The surface that this binder covered had two main parts: a helical face carrying charged, polar and nonpolar side chains, and a long C-terminal tail rich in valine and proline. A smaller patch lay earlier in the chain. The target was a prevent-host-death family protein, and the binder was a 92-residue minibinder of strands and helices.

Target sequence: MSATNRVLSSTRRSSDLSKRPAEVFAEAEDHPVTVTRRDGEALVLMSQREADARAGLLRLAAQLIAVTLDDGGSLEERMSTVFPWMLALSPDGRKNCARAVVDAARASFSTDQPHLAIAELTSWRETATALAAGLGVDPVEWLDQDESVAAGPVERP

Starting binder: MQYFFLDLDELEKNRSRFVRDFESMLSRLGEDDLIIIPGEDLVIHIGAKGNTYKVQLKLKNGKVAQFEAEKDFTAEELLEVIQRFAKELKSQ

The structures, and every effect on binding described here, came from a predictive model, with nothing measured at the bench. At each step a script mutated the best design so far, which we will call the template, and the variant was compared with it.

## Step 1: Position 80

Mutating Glu80 to Leu, in the binder's third helix, left predicted binding about the same. Both side chains rested against the target's Pro157, so that contact apparently needed no charge. The starting design remained the template.

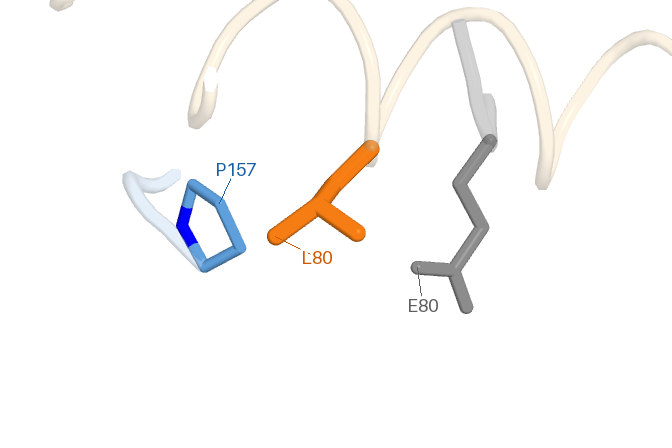
Glu80 to Leu beside the target's Pro157, with the old side chain gray, the new one orange and target residues blue. Each close-up shows one of several predicted models, with close polar atoms joined by dashes; the text goes by what most predictions agree on, which may be fewer bonds.

## Step 2: Position 16

Ser16 to Lys, in the second helix, gave a better predicted binder and became the template. Neither residue held a steady contact with the target in this comparison, so the contacts did not explain the gain.

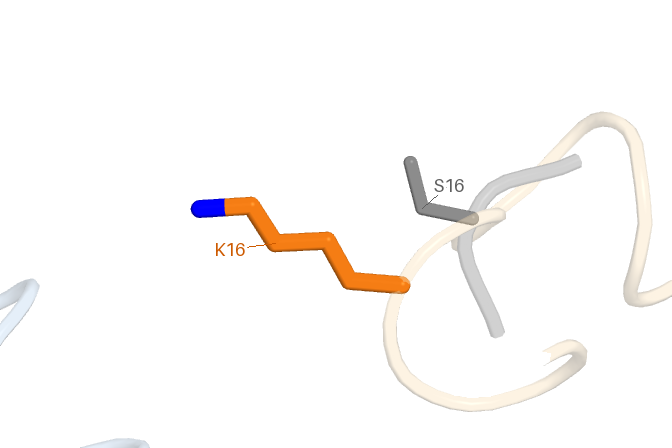
Ser16 to Lys, with no target residue near enough to draw.

## Step 3: Positions 3, 46 and 73

Together, Tyr3 to Gln, Ile46 to Arg and Phe73 to Asp made a far poorer predicted binder, which the model could not place reliably. Tyr3, on the first strand, had lain against the target's Thr127. Ile46 had only grazed the target's Trp142, while Phe73, in a loop, had covered its Val154, Arg156 and Pro157. Losing two aromatic rings may have hurt, but no mutation could be singled out.

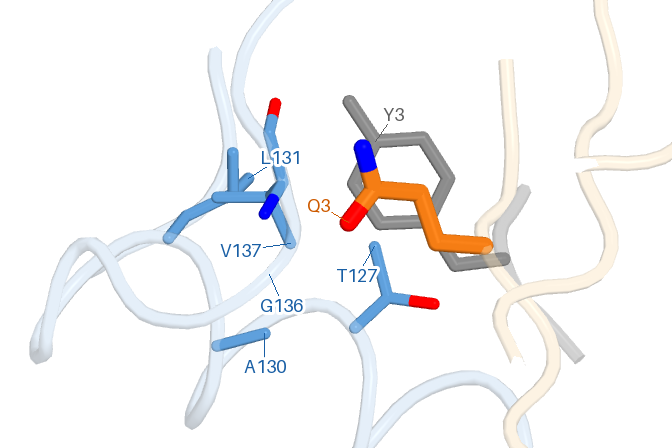
Tyr3 to Gln, laid onto the template's pose near the target's Thr127, Ala130 and Leu131.

## Step 4: Positions 3, 34 and 80

Tyr3 to Asn, Leu34 to Tyr and Glu80 to Trp produced a much poorer predicted binder with no trustworthy placement. The ring over the target's Thr127 was gone, and bulkier residues replaced those touching its Val140 and Pro157. Either lost packing or crowding could have been responsible.

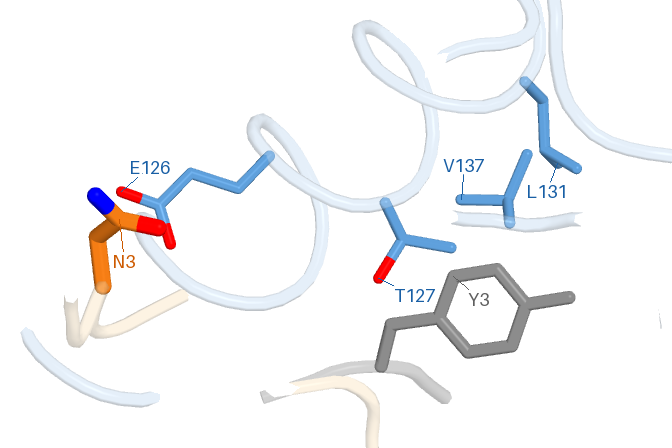
Tyr3 to Asn, laid onto the template's pose near the target's Glu126, Thr127 and Leu131.

## Step 5: Positions 2, 3 and 17

With Gln2 to Arg, Tyr3 to Phe and Arg17 to Leu, the variant was a far better predicted binder and became the template.

Like the glutamine, Arg2 touched the target's Trp124 and hydrogen-bonded to its Ser123, but it added a salt bridge to Glu120. Phe3 kept the hold on the target's Thr127 and, without tyrosine's hydroxyl, also settled against Ala130, Leu131, Leu135 and Pro139, a nonpolar patch. Leu17, in the second helix, still leaned on the target's Arg49 but no longer put a positive charge beside it. Each change made chemical sense, though their shares of the gain were unknown.

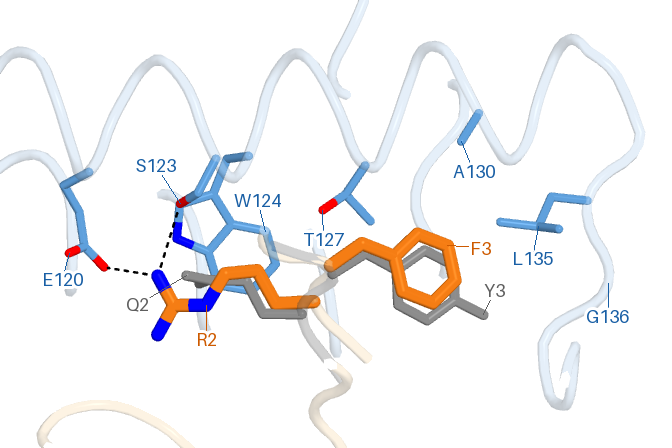
Tyr3 to Phe and Gln2 to Arg, with the target's Glu120, Trp124, Thr127 and Leu135.

## Step 6: Position 1

Met1 to Pro, at the binder's N-terminus, yielded a poorer predicted binder. Methionine had brushed the target's Trp124, Thr127 and Pro139, whereas proline brushed only Thr127. The binder's Phe73 also lost touch with the target's Pro157. These small differences offered no firm explanation.

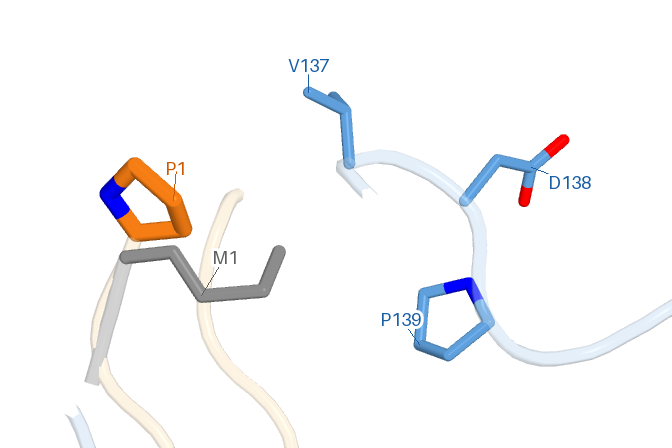
Met1 to Pro near the target's Val137, Asp138 and Pro139.

## Step 7: Positions 3, 66 and 67

A far poorer predicted binder, with no dependable placement, came from Phe3 to Leu, Gln66 to Met and Phe67 to Trp. On the fifth strand, Gln66 had packed against the target's Trp142 and Leu143 and hydrogen-bonded to the Leu143 backbone, something methionine's side chain is ill suited to do. Phe67 had rested on the target's Val154, and Phe3 had covered the nonpolar patch. Any of the three might have mattered.

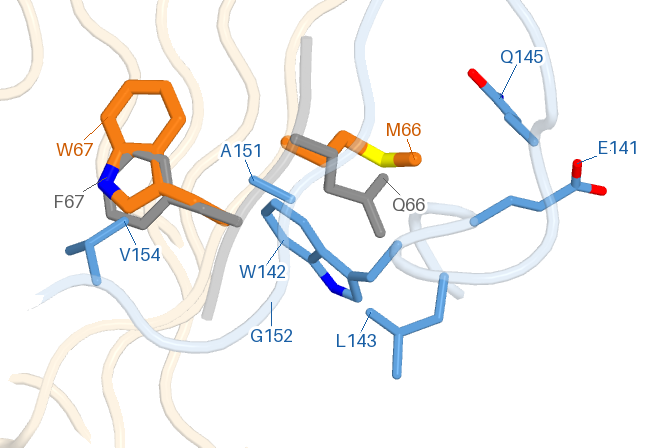
Gln66 to Met and Phe67 to Trp, with the target's Trp142, Leu143 and Val154.

## Step 8: Position 72

Asp72 to Ser, in a binder loop, made no real difference to predicted binding, and the template stayed. A hydrogen bond replaced the salt bridge to the target's Arg156, while the backbone bond to that residue survived. The charge therefore seemed dispensable.

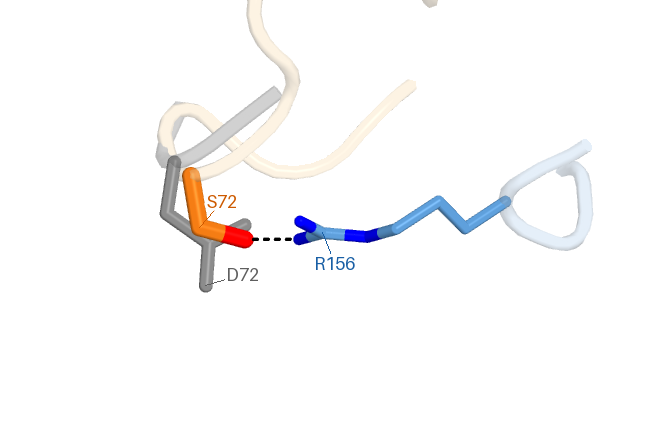
Asp72 to Ser beside the target's Arg156.

## Step 9: Positions 2, 16 and 72

Combining Arg2 to Gln, Lys16 to Ser and Asp72 to Ser gave a poorer predicted binder. Gln2 kept contact with the target's Ser123 and Trp124 but lost the salt bridge to Glu120. Lys16, which in this template paired with the target's Asp30, gave way to a serine with no steady partner. Ser72 again hydrogen-bonded to the target's Arg156 and had been neutral alone, so suspicion fell on the two lost positive charges.

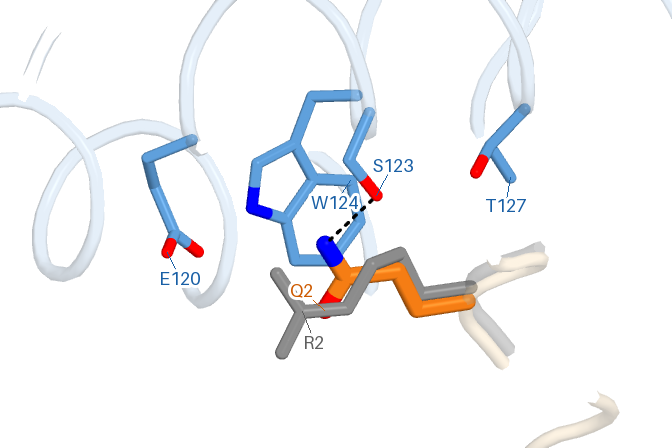
Arg2 to Gln, with the target's Glu120, Ser123 and Trp124.

## Step 10: Position 2

Arg2 to Met alone made the design a far poorer predicted binder. Methionine merely grazed the target's Thr127, giving up the links to Glu120, Ser123 and Trp124. The binder's Arg20 and Asp21 also lost their salt bridges to the target's Asp30 and Arg49. This site evidently needed a polar tip as well as length.

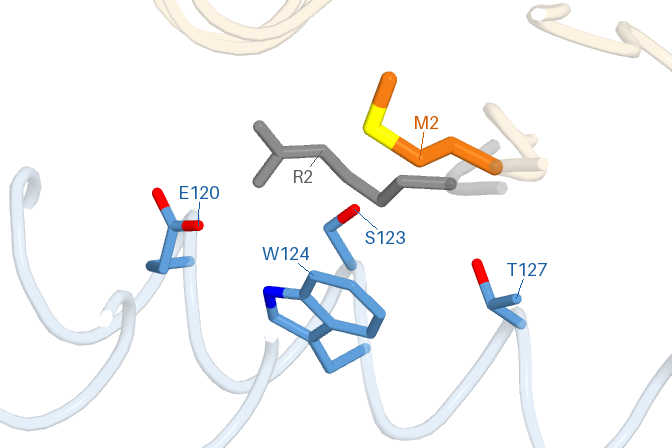
Arg2 to Met, with the target's Glu120, Ser123, Trp124 and Thr127.

## Step 11: Positions 3, 20 and 36

The variant carrying Phe3 to Ser, Arg20 to His and Ile36 to Leu was a much poorer predicted binder, and its position on the target was uncertain. Arg20 had paired with the target's Asp30, and Ile36 had only skimmed its Leu135. Serine was too small to cover the patch beneath Phe3, a plausible cause that this step could not isolate.

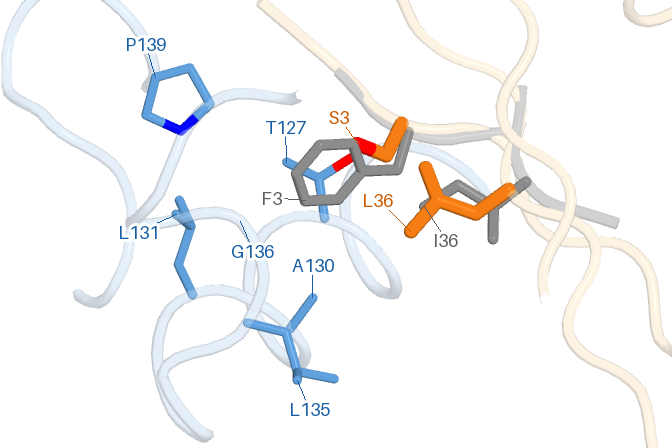
Phe3 to Ser and Ile36 to Leu, with the target's Thr127, Leu131, Leu135 and Pro139.

## Step 12: Positions 45, 72 and 80

His45 to Ile, Asp72 to Arg and Glu80 to Asp resulted in a poorer predicted binder. On the third strand, Ile45 kept the contact with the target's Val140 and added Trp142. However, Arg72 set a like charge next to the target's Arg156, and both the shorter Asp80 and its neighbour Val81 lost the target's Pro157. Repulsion and looser packing may have outweighed the new contact.

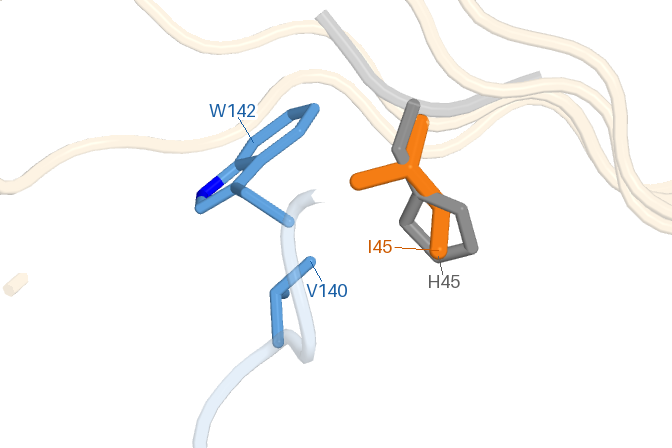
His45 to Ile beside the target's Val140 and Trp142.

## Step 13: Positions 34, 56 and 65

Leu34 to Met, Gln56 to Ala and Ala65 to Met gave a far poorer predicted binder that could not be docked convincingly. Leu34, on the second strand, had sat against the target's Pro139 and Val140, while Ala65 had hardly reached its Val149. Gln56, on the fourth strand, had touched the target's Trp142 and hydrogen-bonded to the Glu141 backbone. Alanine's side chain could not make that bond, though the methionines might also have fitted badly.

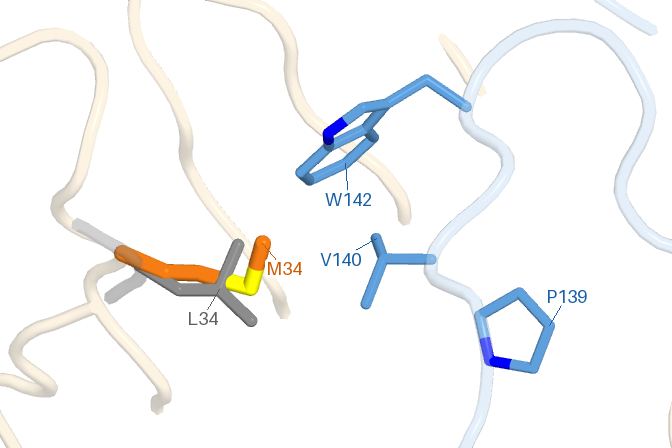
Leu34 to Met, with the target's Pro139, Val140 and Trp142.

## Step 14: Positions 4, 73 and 80

After Phe4 to Val, Phe73 to Leu and Glu80 to Thr, predicted binding was essentially unchanged, as was the template. The smaller Val4 only brushed the target's Ser123, and Leu73 its Arg156 and Pro157, while Thr80 still met Pro157. Other contacts shifted, with the binder's Met25 reaching the target's Ala119 and the salt bridges of binder residues 20 and 21 disappearing. Neither ring appeared essential.

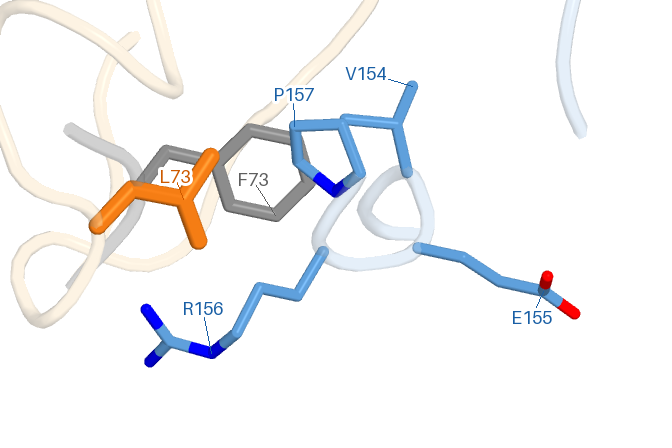
Phe73 to Leu, with the target's Val154, Arg156 and Pro157.

## Step 15: Position 20

Arg20 to His, in the second helix, produced an about equally good predicted binder and was not kept. The salt bridge to the target's Asp30 vanished with nothing in its place. It seemed to contribute little, which made this mutation an unlikely sole cause of the result in step 11.

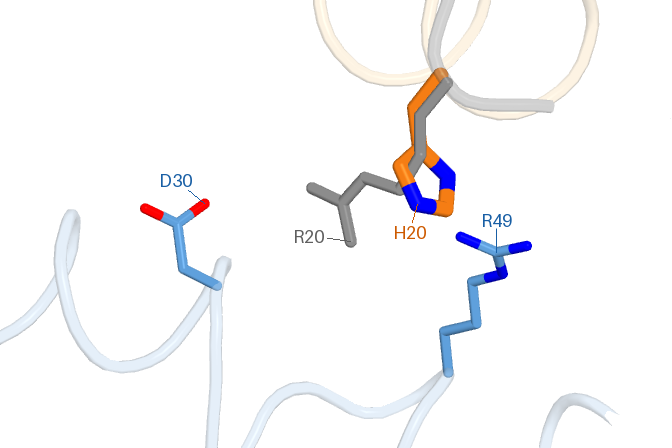
Arg20 to His near the target's Asp30 and Arg49.

## Step 16: Position 28

Changing Arg28 to Tyr, on the same helix, left a far poorer predicted binder. The salt bridge to the target's Glu120 was exchanged for a glancing touch on Leu116. The binder's Arg2 also lost its bond to the target's Ser123, and Phe3 slipped off Leu131. Unlike the previous salt bridge, this one seemed to help seat the binder on the helical face.

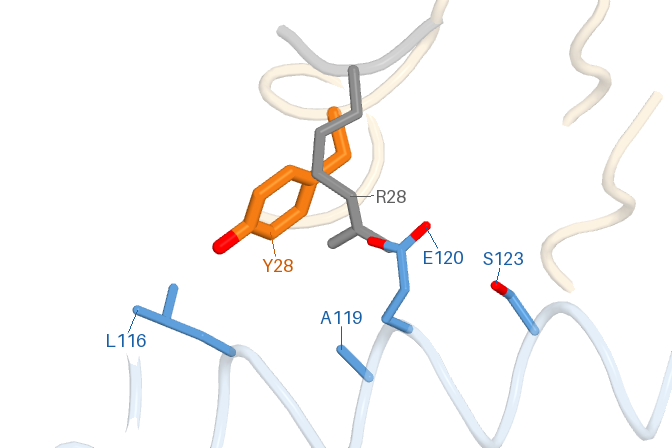
Arg28 to Tyr, with the target's Leu116, Ala119 and Glu120.

## Step 17: Positions 1, 45 and 65

Met1 to Pro, His45 to Tyr and Ala65 to Ile made a better predicted binder, which became the template. Pro1 now packed against the target's Val137. Tyr45 lay on its Val140 as histidine had, and Ile65, like alanine, scarcely reached its Val149, although the neighbouring Gln66 gained a backbone hydrogen bond to that valine. Since proline alone had been unfavorable, the gain probably depended on one or both of its companions.

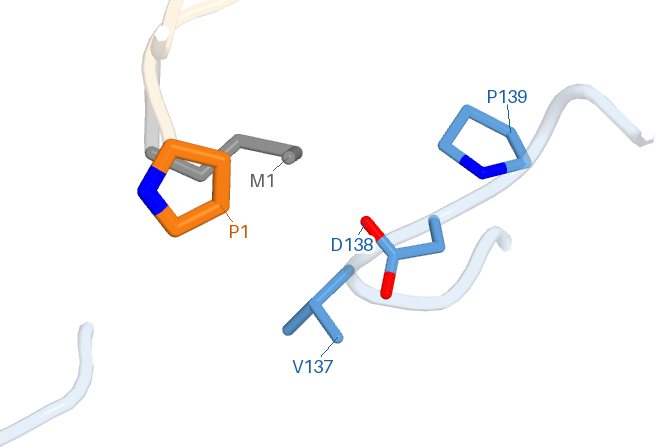
Met1 to Pro beside the target's Val137, Asp138 and Pro139.

## Step 18: Positions 17, 69 and 77

With Leu17 to Phe, Ala69 to Val and Glu77 to Phe came a poorer predicted binder. Phe17 still touched the target's Arg49, and Val69 lost alanine's faint contact with its Val154. In the third helix, Phe77 stayed against the target's Arg156 and Pro157 but could not form the salt bridge. The binder's Val81 and Phe85 also let go of the target's Pro157 and Val154, suggesting that this helix held the tail less well.

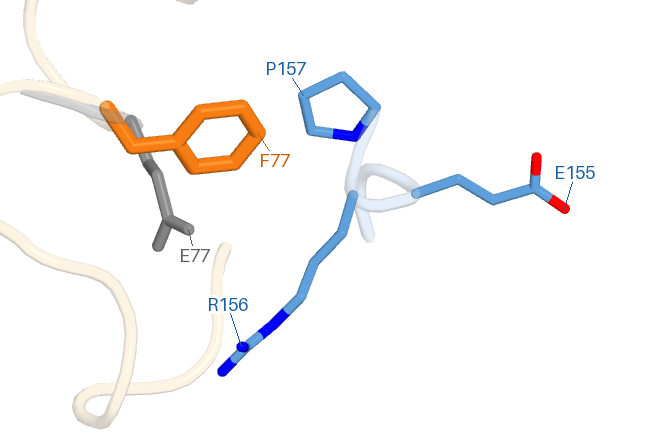
Glu77 to Phe, with the target's Glu155, Arg156 and Pro157.

## What the predictions favored

The best design overall came from step 17 and carried the mutations of steps 2, 5 and 17. It was a far better predicted binder than the start, with a confidently modelled interface.

Final binder: PRFFFLDLDELEKNRKLFVRDFESMLSRLGEDDLIIIPGEDLVIYIGAKGNTYKVQLKLKNGKVIQFEAEKDFTAEELLEVIQRFAKELKSQ

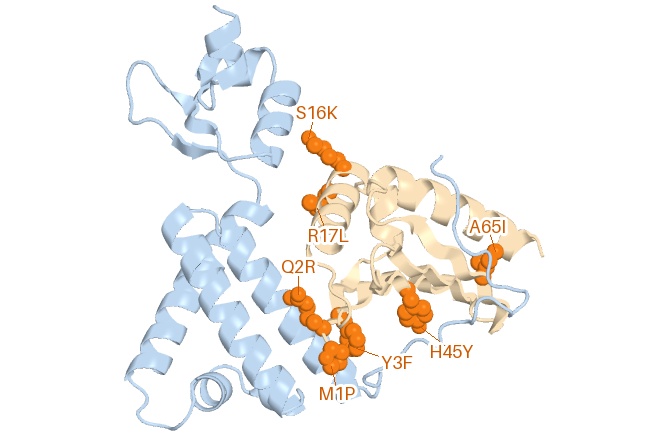
The final complex, with the target pale blue, the binder pale orange and side chains that differ from the start as orange spheres.

On the helical face, the predictions favored arginines at binder positions 2 and 28, both facing the target's Glu120, and phenylalanine at 3 over the patch around Leu131. Every variant without a ring at 3 lost its reliable placement, though each carried other mutations. Lysine was favored at 16, near the target's Asp30, and the best design had an uncharged leucine at 17, against Arg49.

Along the tail, the preferred binder residues were Leu34 and Tyr45 on the target's Val140, glutamines at 56 and 66 bonding to the backbone around Trp142, and Glu77 facing Arg156. These were tested only in combinations. The fifth strand also paired its backbone with the tail, while positions 4, 20, 72, 73 and 80 tolerated some substitutions.

The predictions argued most directly against removing either positive charge near the target's Glu120. More tentatively, they argued against small or polar residues at position 3, and against positive charges beside the target's Arg49 or Arg156.